# Side-chain recognition between a minibinder and a Corynebacterium AAA+ ATPase

The target was an AAA+ superfamily ATPase from Corynebacterium, possibly a single domain of it.

Target sequence: MFHLRTQNGDHEVDLVVEGQRGALVGIEVKLSGAIDDRDVRHLHWFKGQMKGKVTDLAVLSSGRHAYRRSDGIAVIPLALLGL

Starting minibinder, 94 residues: NMSEDEILKMFIILFLQFLFAFLQPDKSPEARRREDEVILRSLKRRARRYGLSPEDAEEILERYKDSLYEAIRNRDRGLLRRIRRSFREFIRSR

The two are predicted to dock like this:
Amino acid sequence: MFHLRTQNGDHEVDLVVEGQRGALVGIEVKLSGAIDDRDVRHLHWFKGQMKGKVTDLAVLSSGRHAYRRSDGIAVIPLALLGL
Amino acid sequence: NMSEDEILKMFIILFLQFLFAFLQPDKSPEARRREDEVILRSLKRRARRYGLSPEDAEEILERYKDSLYEAIRNRDRGLLRRIRRSFREFIRSR
Repeated sequence: MFHLRTQNGDHEVDLVVEGQRGALVGIEVKLSGAIDDRDVRHLHWFKGQMKGKVTDLAVLSSGRHAYRRSDGIAVIPLALLGL
Repeated sequence: NMSEDEILKMFIILFLQFLFAFLQPDKSPEARRREDEVILRSLKRRARRYGLSPEDAEEILERYKDSLYEAIRNRDRGLLRRIRRSFREFIRSR
């Protein structure tokens, strides 16, 4: 049960969705096969800004494999969306 | 001027926004209007970054909202590809 959330401020992630009880998920879209620390910097900033409200962070990528990074960010192939 | 990758990313984000709006369990007209307004606000902000006008963002929503919901509802990948091509052409013409 998620809905889109407006973003205010100088920095933003590509997409924010809000679930139950104000839980937030931040999502970035990167058209890269490999995801490095620079690719996720806005997600880390977002989590710091929202202090305790963020339950997950994800990056959608051009890569072929779904996995979790060591920092906990989910990496999800764009191909799984059927685009 | 947007690069091809930037155009594609903008389309992917637009598609995701309508996907999440479609997945909203509250199907009332009021909820739909609220989700559409959130999408429009986000689209205007993103358009400004790329030198597009707020009117361009409004036209994108007018042109593509109903067809994106249709493509999502019906899982119609052919329609989705046609929407993507139309979107690219629209952006290139700006």

The site combined strand residues of the target (D14, L15, V17, I27, V29, K30, L60), helical L78 and L81, and loops that included the N-terminal stretch, E12, L31 and the C-terminal G82 and L83. The binder's first helix lay across this largely nonpolar surface, while its second helix met L4 and the acidic E12 and D14.

All structures and binding outcomes here were computed, and none was measured. Each variant was built on the working design, the best one up to that point, and compared with it.

## 1. Q17V, F20W and P25W

The predicted verdict on Q17V, F20W and P25W was much worse binding. In the starting binder, Q17 rested against the target's L4 and L15, F20 against L4, L15, V17 and I27, and P25 against M1. The variant could not be placed reliably on the target, so its contacts were unknown. Tryptophan may have been too bulky, but no single swap could be blamed. The starting design stayed.

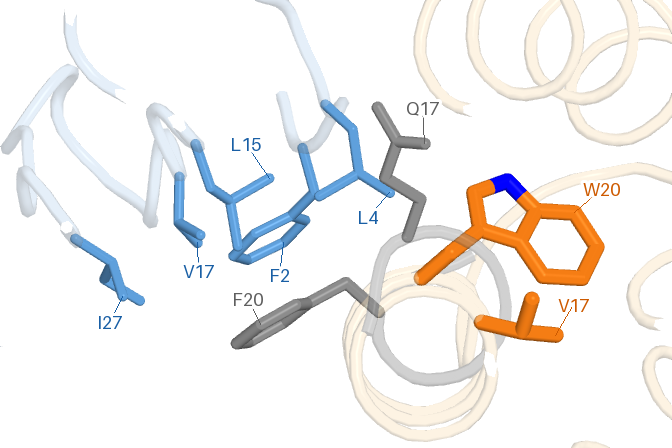
F20W and Q17V near the target's F2, L4, L15, V17 and I27, with old side chains gray, new ones orange and target residues blue. These views use one predicted model apiece and draw its polar contacts as dashes; the discussion ignores those that don't recur across predictions.

## 2. E35D

Adding E35D to the binder was predicted to make little difference. E35, in the second helix, only grazed the target's H3 and L4, and the shorter aspartate made no lasting contact. Binder R77 also lost its hydrogen bond to the backbone of target G82, apparently at little cost. The swap was not kept.

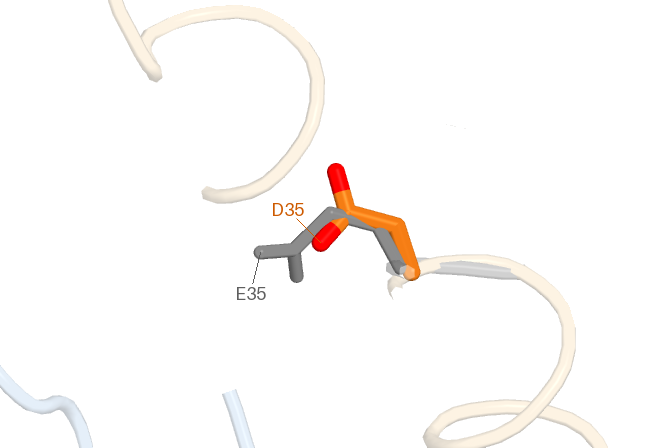
E35D, with the old binder laid onto the new pose and no target residue close enough to be drawn.

## 3. L8Y, L16Y and E35D

According to the model, L8Y, L16Y and E35D together lowered affinity. In the first helix, Y8 still met the target's L31, while Y16 kept L15 and L60 but lost L81. D35 again made no lasting contact. Elsewhere, binder F20 left L15, R46 lost its hydrogen bond to the D14 backbone, and R49 lost its salt bridge to E12.

Since E35D alone had been neutral, suspicion fell on the tyrosines, whose large, polar-tipped rings may have fitted poorly among the target's leucines. The variant was set aside.

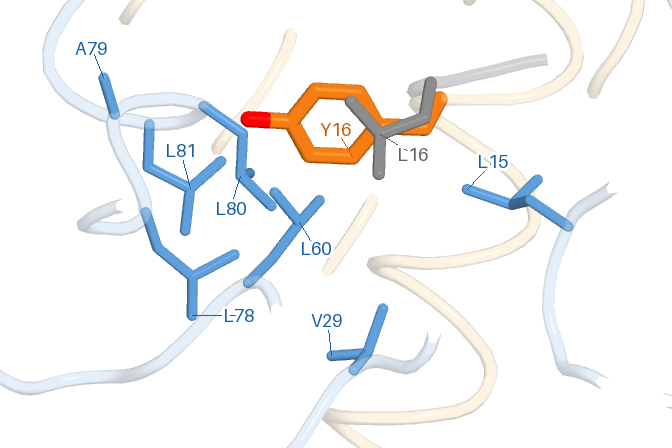
L16Y among the target's L15, V29, L60, L78 and L81.

## 4. L19R, E35D and D36E

With L19R, E35D and D36E on the binder, predicted binding rose sharply. L19, in the first helix, had made no lasting contact, but arginine there donated a hydrogen bond to the backbone of target L81. D35 only brushed L4, position 36 stayed clear of the target, and binder Q24 gained contact with M1.

Arginine's long, positive side chain is well suited to reaching exposed backbone carbonyls. That made L19R the likeliest contributor, although it was never tested alone. All three swaps entered the working design.

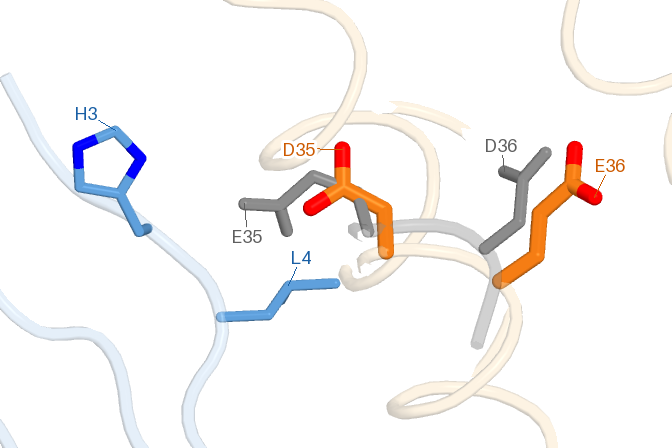
E35D and D36E near the target's H3 and L4.

## 5. F20Y

The model indicated that F20Y weakened the interface. The binder's phenylalanine had sat among the target's L4, L15, V17 and I27. Tyrosine kept only V17 of these, met F2 and hydrogen-bonded to the backbone of E18. Binder Q24 also lost M1, and I39 lost L4. The hydroxyl probably drew the ring out of its nonpolar seat, gaining too little to repay the lost packing. F20 was retained.

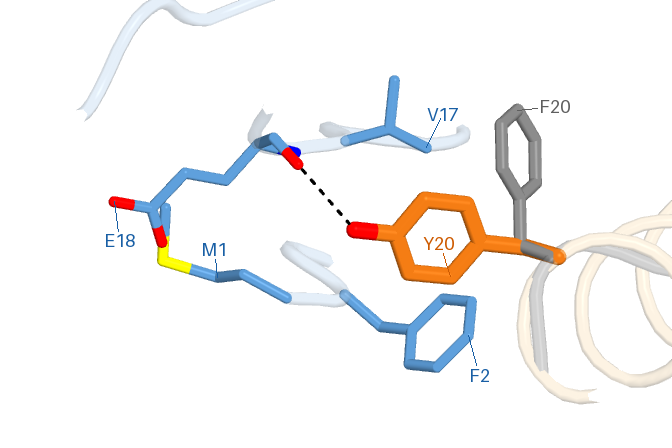
F20Y near the target's M1, F2, V17 and E18, with the old binder laid onto the new pose.

## 6. I13H

Swapping in I13H gave a binder predicted to be weaker. Like isoleucine, histidine lay against the target's D14 and V29, and it added a hydrogen bond to D14. However, binder D5 lost L31, and both Q17 and F20 lost L4. The flat, polar ring may have shifted the first helix, disturbing packing on either side. I13 stayed.

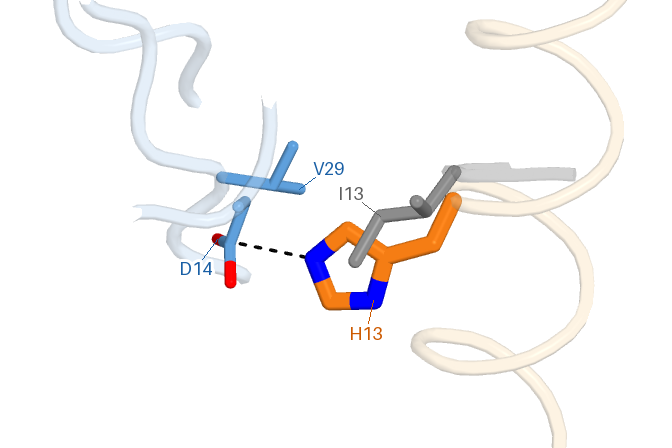
I13H beside the target's D14 and V29.

## 7. I12F, F20L and D35I

For I12F, F20L and D35I, the computed verdict was worse binding. Binder F12 kept the target's L78 and L83 but traded V29 for L31. The smaller L20 held L4 and V17 while losing L15 and I27, and I35 made no lasting contact. Binder K9 gained L31 as D5 lost it, R19 leaned on L81, and Q24 moved from M1 to H3.

Poorer filling around position 20 was a plausible cause, though the swaps could not be separated. None was kept.

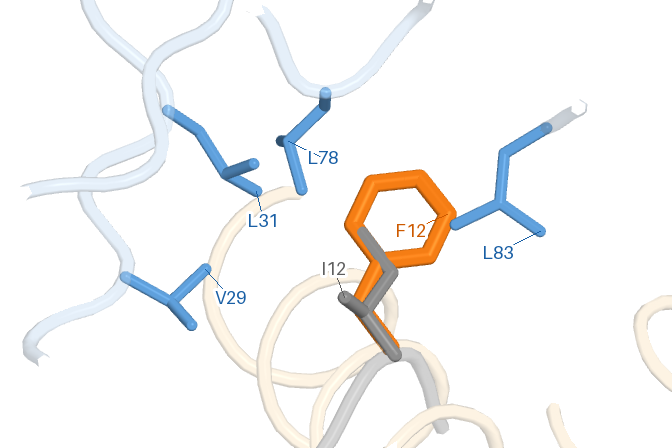
I12F among the target's V29, L31, L78 and L83.

## 8. F15Q

Adding F15Q was expected to tighten binding. Glutamine touched the target's terminal L83 just as phenylalanine had, but its neighbors in the first helix rearranged. Binder R19 gained a hydrogen bond to the G82 backbone and came to rest against L83. L16 shifted from L81 to L83, while I12 lost L83 and Q24 lost M1.

A slimmer, polar side chain probably let the target's tail settle against R19. F15Q joined the working design.

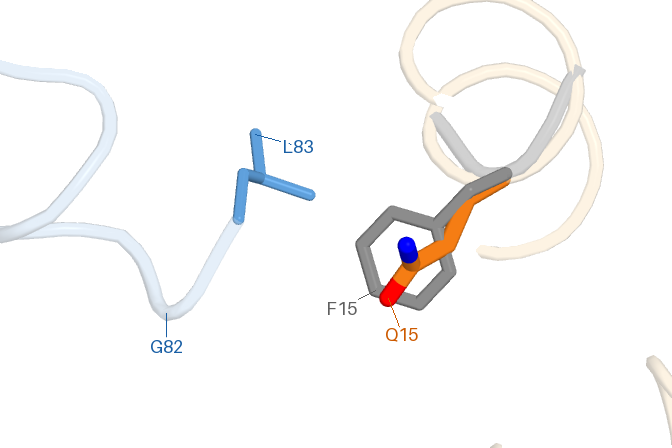
F15Q beside the target's G82 and L83.

## 9. R41Q

In the model, R41Q left affinity about where it was. R41, in the binder's second helix, had leaned on the target's loop residue T6, and the shorter glutamine lost that contact. This peripheral touch seemed to contribute little. The working design kept R41.

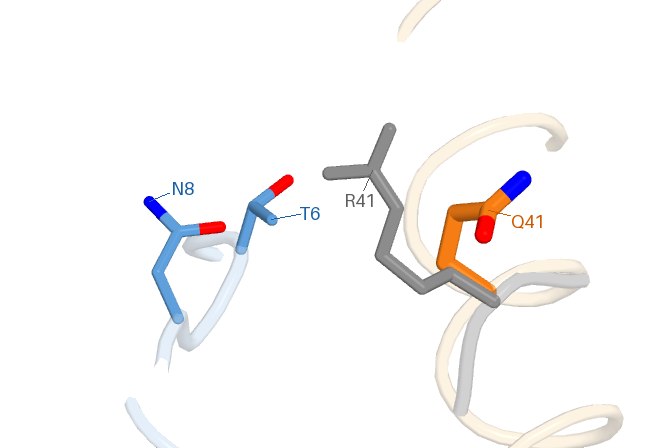
R41Q near the target's T6 and N8.

## 10. I12V, E30G and R73K

With I12V, E30G and R73K, predicted binding fell. Binder I12 had spanned the target's V29 and L78, whereas valine, one carbon smaller, reached only V29. Positions 30 and 73, in the second and third helices, made no lasting contact before or after. Binder R19 lost its hydrogen bond to L81, D5 lost L31 and F20 lost F2, although L16 gained L15 and Q24 gained M1.

Valine may have left a gap, and glycine may have loosened its helix. The variant was dropped.

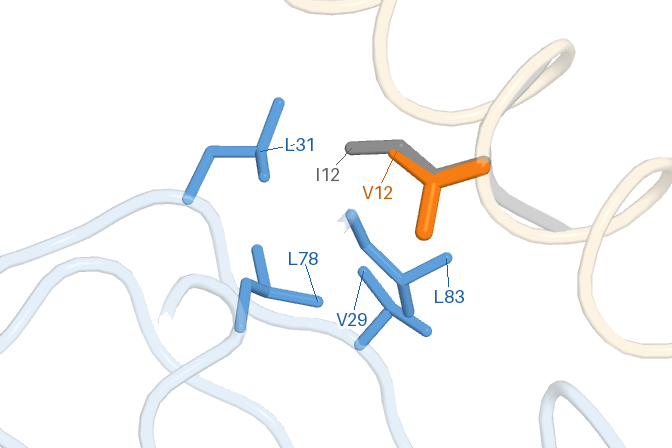
I12V among the target's V29, L31, L78 and L83.

## 11. I13M, Q15W and F20I

The model had I13M, Q15W and F20I greatly weakening the interface. Binder M13 added the target's L15 to its neighbors D14 and V29, and W15 spread across L81, G82 and L83. I20, however, kept only L4 and V17, giving up F2, L15 and I27. Despite gains by I12 and Q24, binder L16 and R19 lost L83, and R19 lost its hydrogen bond to G82.

The variant appeared both to underfill the site of F20 and to undo the arrangement that had come with Q15. It was not carried forward.

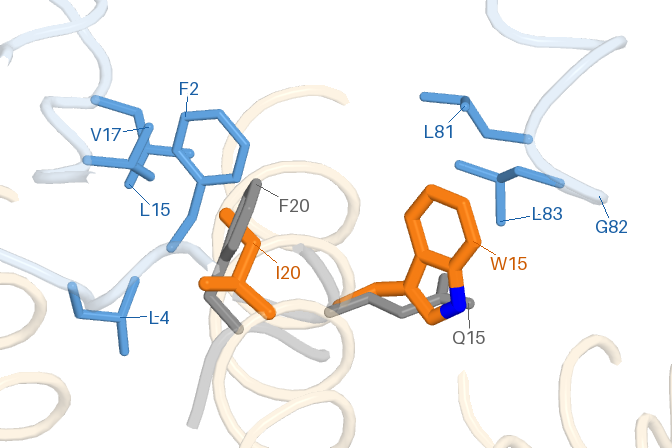
F20I and Q15W with the target's F2, L4, L15, V17, L81, G82 and L83.

## 12. K9Q, I13A and V38T

Swapping in K9Q, I13A and V38T produced a much weaker binder in the prediction. Binder K9 had formed a salt bridge with the target's D14, hydrogen-bonded to the V29 backbone and lain against V29 and L31, though close to the like charge of K30. I13 had covered D14 and V29, and V38 had met L4 and T6.

No dependable pose emerged for the variant. Removing charge and nonpolar surface together probably cost too much, with each swap's share unknown. The working design was unchanged.

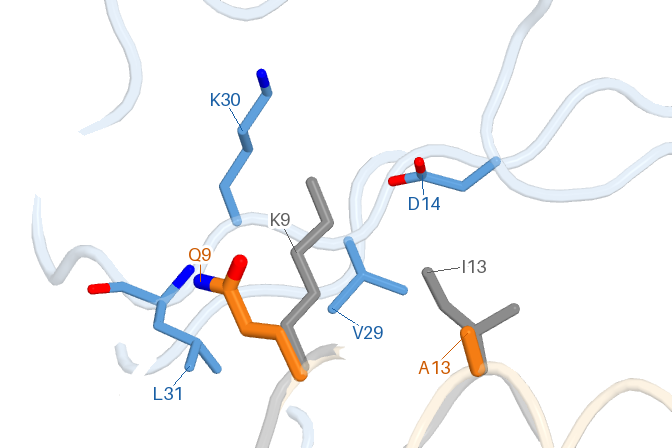
K9Q and I13A near the target's D14, V29, K30 and L31, with the variant laid onto the earlier design's pose.

## 13. D35W

The computed verdict on D35W was essentially steady binding. Despite its size, tryptophan only skimmed the target's L4, as aspartate had. Binder I12 gained L83, L16 gained L15 and Q24 hydrogen-bonded to the F2 backbone, without evident benefit. Position 35 seemed too peripheral for bulk to help, and D35 stayed.

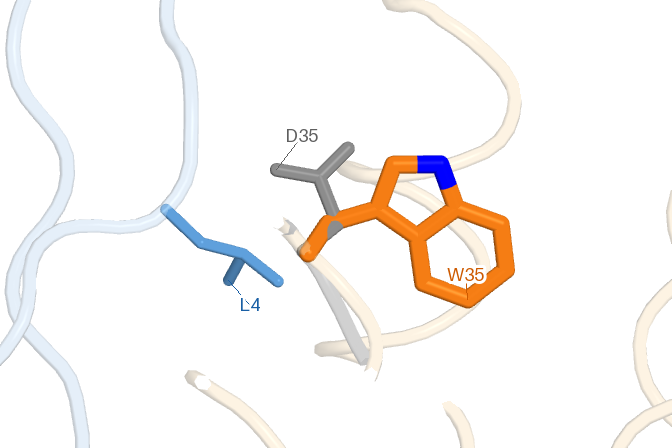
D35W near the target's L4.

## 14. L8M

Adding L8M was expected to leave binding much the same. Methionine, also nonpolar and of similar size, took over leucine's contact with the target's L31. Binder R46 lost its hydrogen bond to the D14 backbone with no clear penalty. L8 was retained.

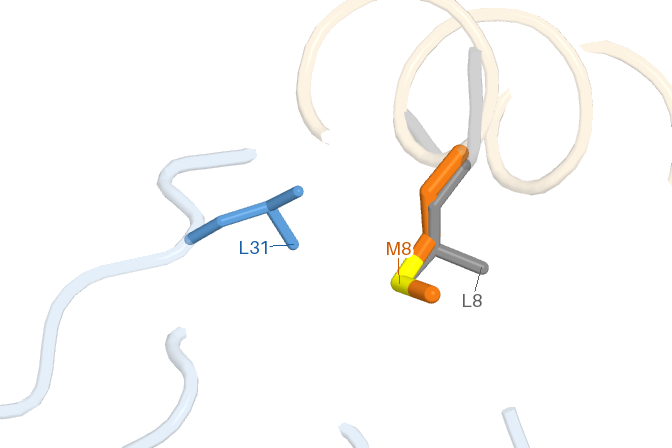
L8M beside the target's L31.

## 15. A21K

By the model's estimate, A21K lowered affinity. Both residues made only glancing contact with the target's L4, so the immediate contacts did not explain the result. Next door in the first helix, F20 lost F2 and L15, while I13 and L16 gained L15, and R46 lost its hydrogen bond to the D14 backbone. The long lysine may have nudged F20 out of place. A21 stayed.

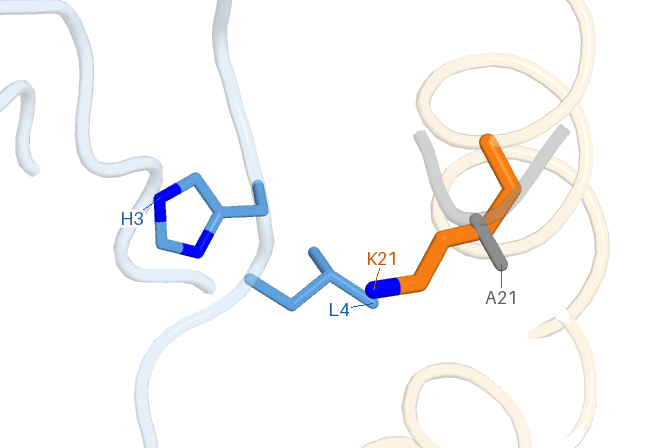
A21K near the target's H3 and L4.

## 16. D35E

With D35E on the binder, predicted binding was roughly flat. The restored glutamate brushed the target's H3 as well as L4. Binder Q24 gained contact with H3 and a hydrogen bond to the F2 backbone, while R46 lost its salt bridge to D14. Position 35 again looked tolerant, and the swap was not kept.

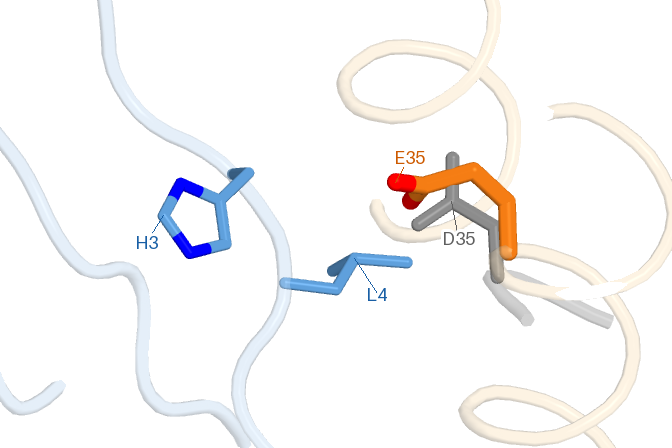
D35E near the target's H3 and L4.

## The resulting design

The best design was variant 8, carrying F15Q, L19R, E35D and D36E. It was predicted to bind far better than the starting design, with a confidently modelled interface.

Final sequence: NMSEDEILKMFIILQLQFRFAFLQPDKSPEARRRDEEVILRSLKRRARRYGLSPEDAEEILERYKDSLYEAIRNRDRGLLRRIRRSFREFIRSR

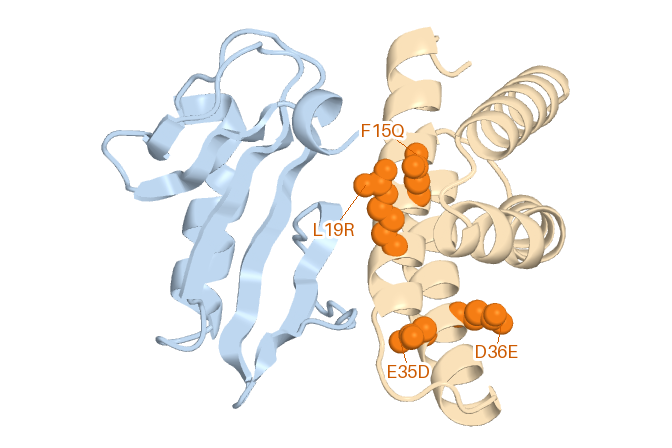
The whole final complex, with the target pale blue, the binder pale orange and side chains that differ from the start as orange spheres.

## What the predictions favored at this site

The binder's first helix carried most of the interface. The predictions favored phenylalanine at 20, seated among the target's F2, L4, L15, V17 and I27. They also favored aliphatic residues along the helix: I12 against V29 and L78, I13 against D14 and V29, and L16 against L60 and L83. Leucine or methionine served at 8.

Polar groups were favored at the target's tail, with a slim glutamine at binder position 15 and an arginine at 19 reaching the L81 and G82 backbone. The best design also paired binder K9 and R46 with the target's D14, and R45 with E12, although the R46 salt bridge could lapse at little predicted cost. Binder positions 35 and 41 tolerated change.

The changes to avoid, on the evidence of single swaps, were tyrosine at 20, histidine at 13 and lysine at 21. Combined swaps suggested caution over resizing 12, 16 or 20, returning bulk to 15, or removing the charge at 9. At this site, the model did not reward a new hydrogen bond that came at the expense of established nonpolar packing.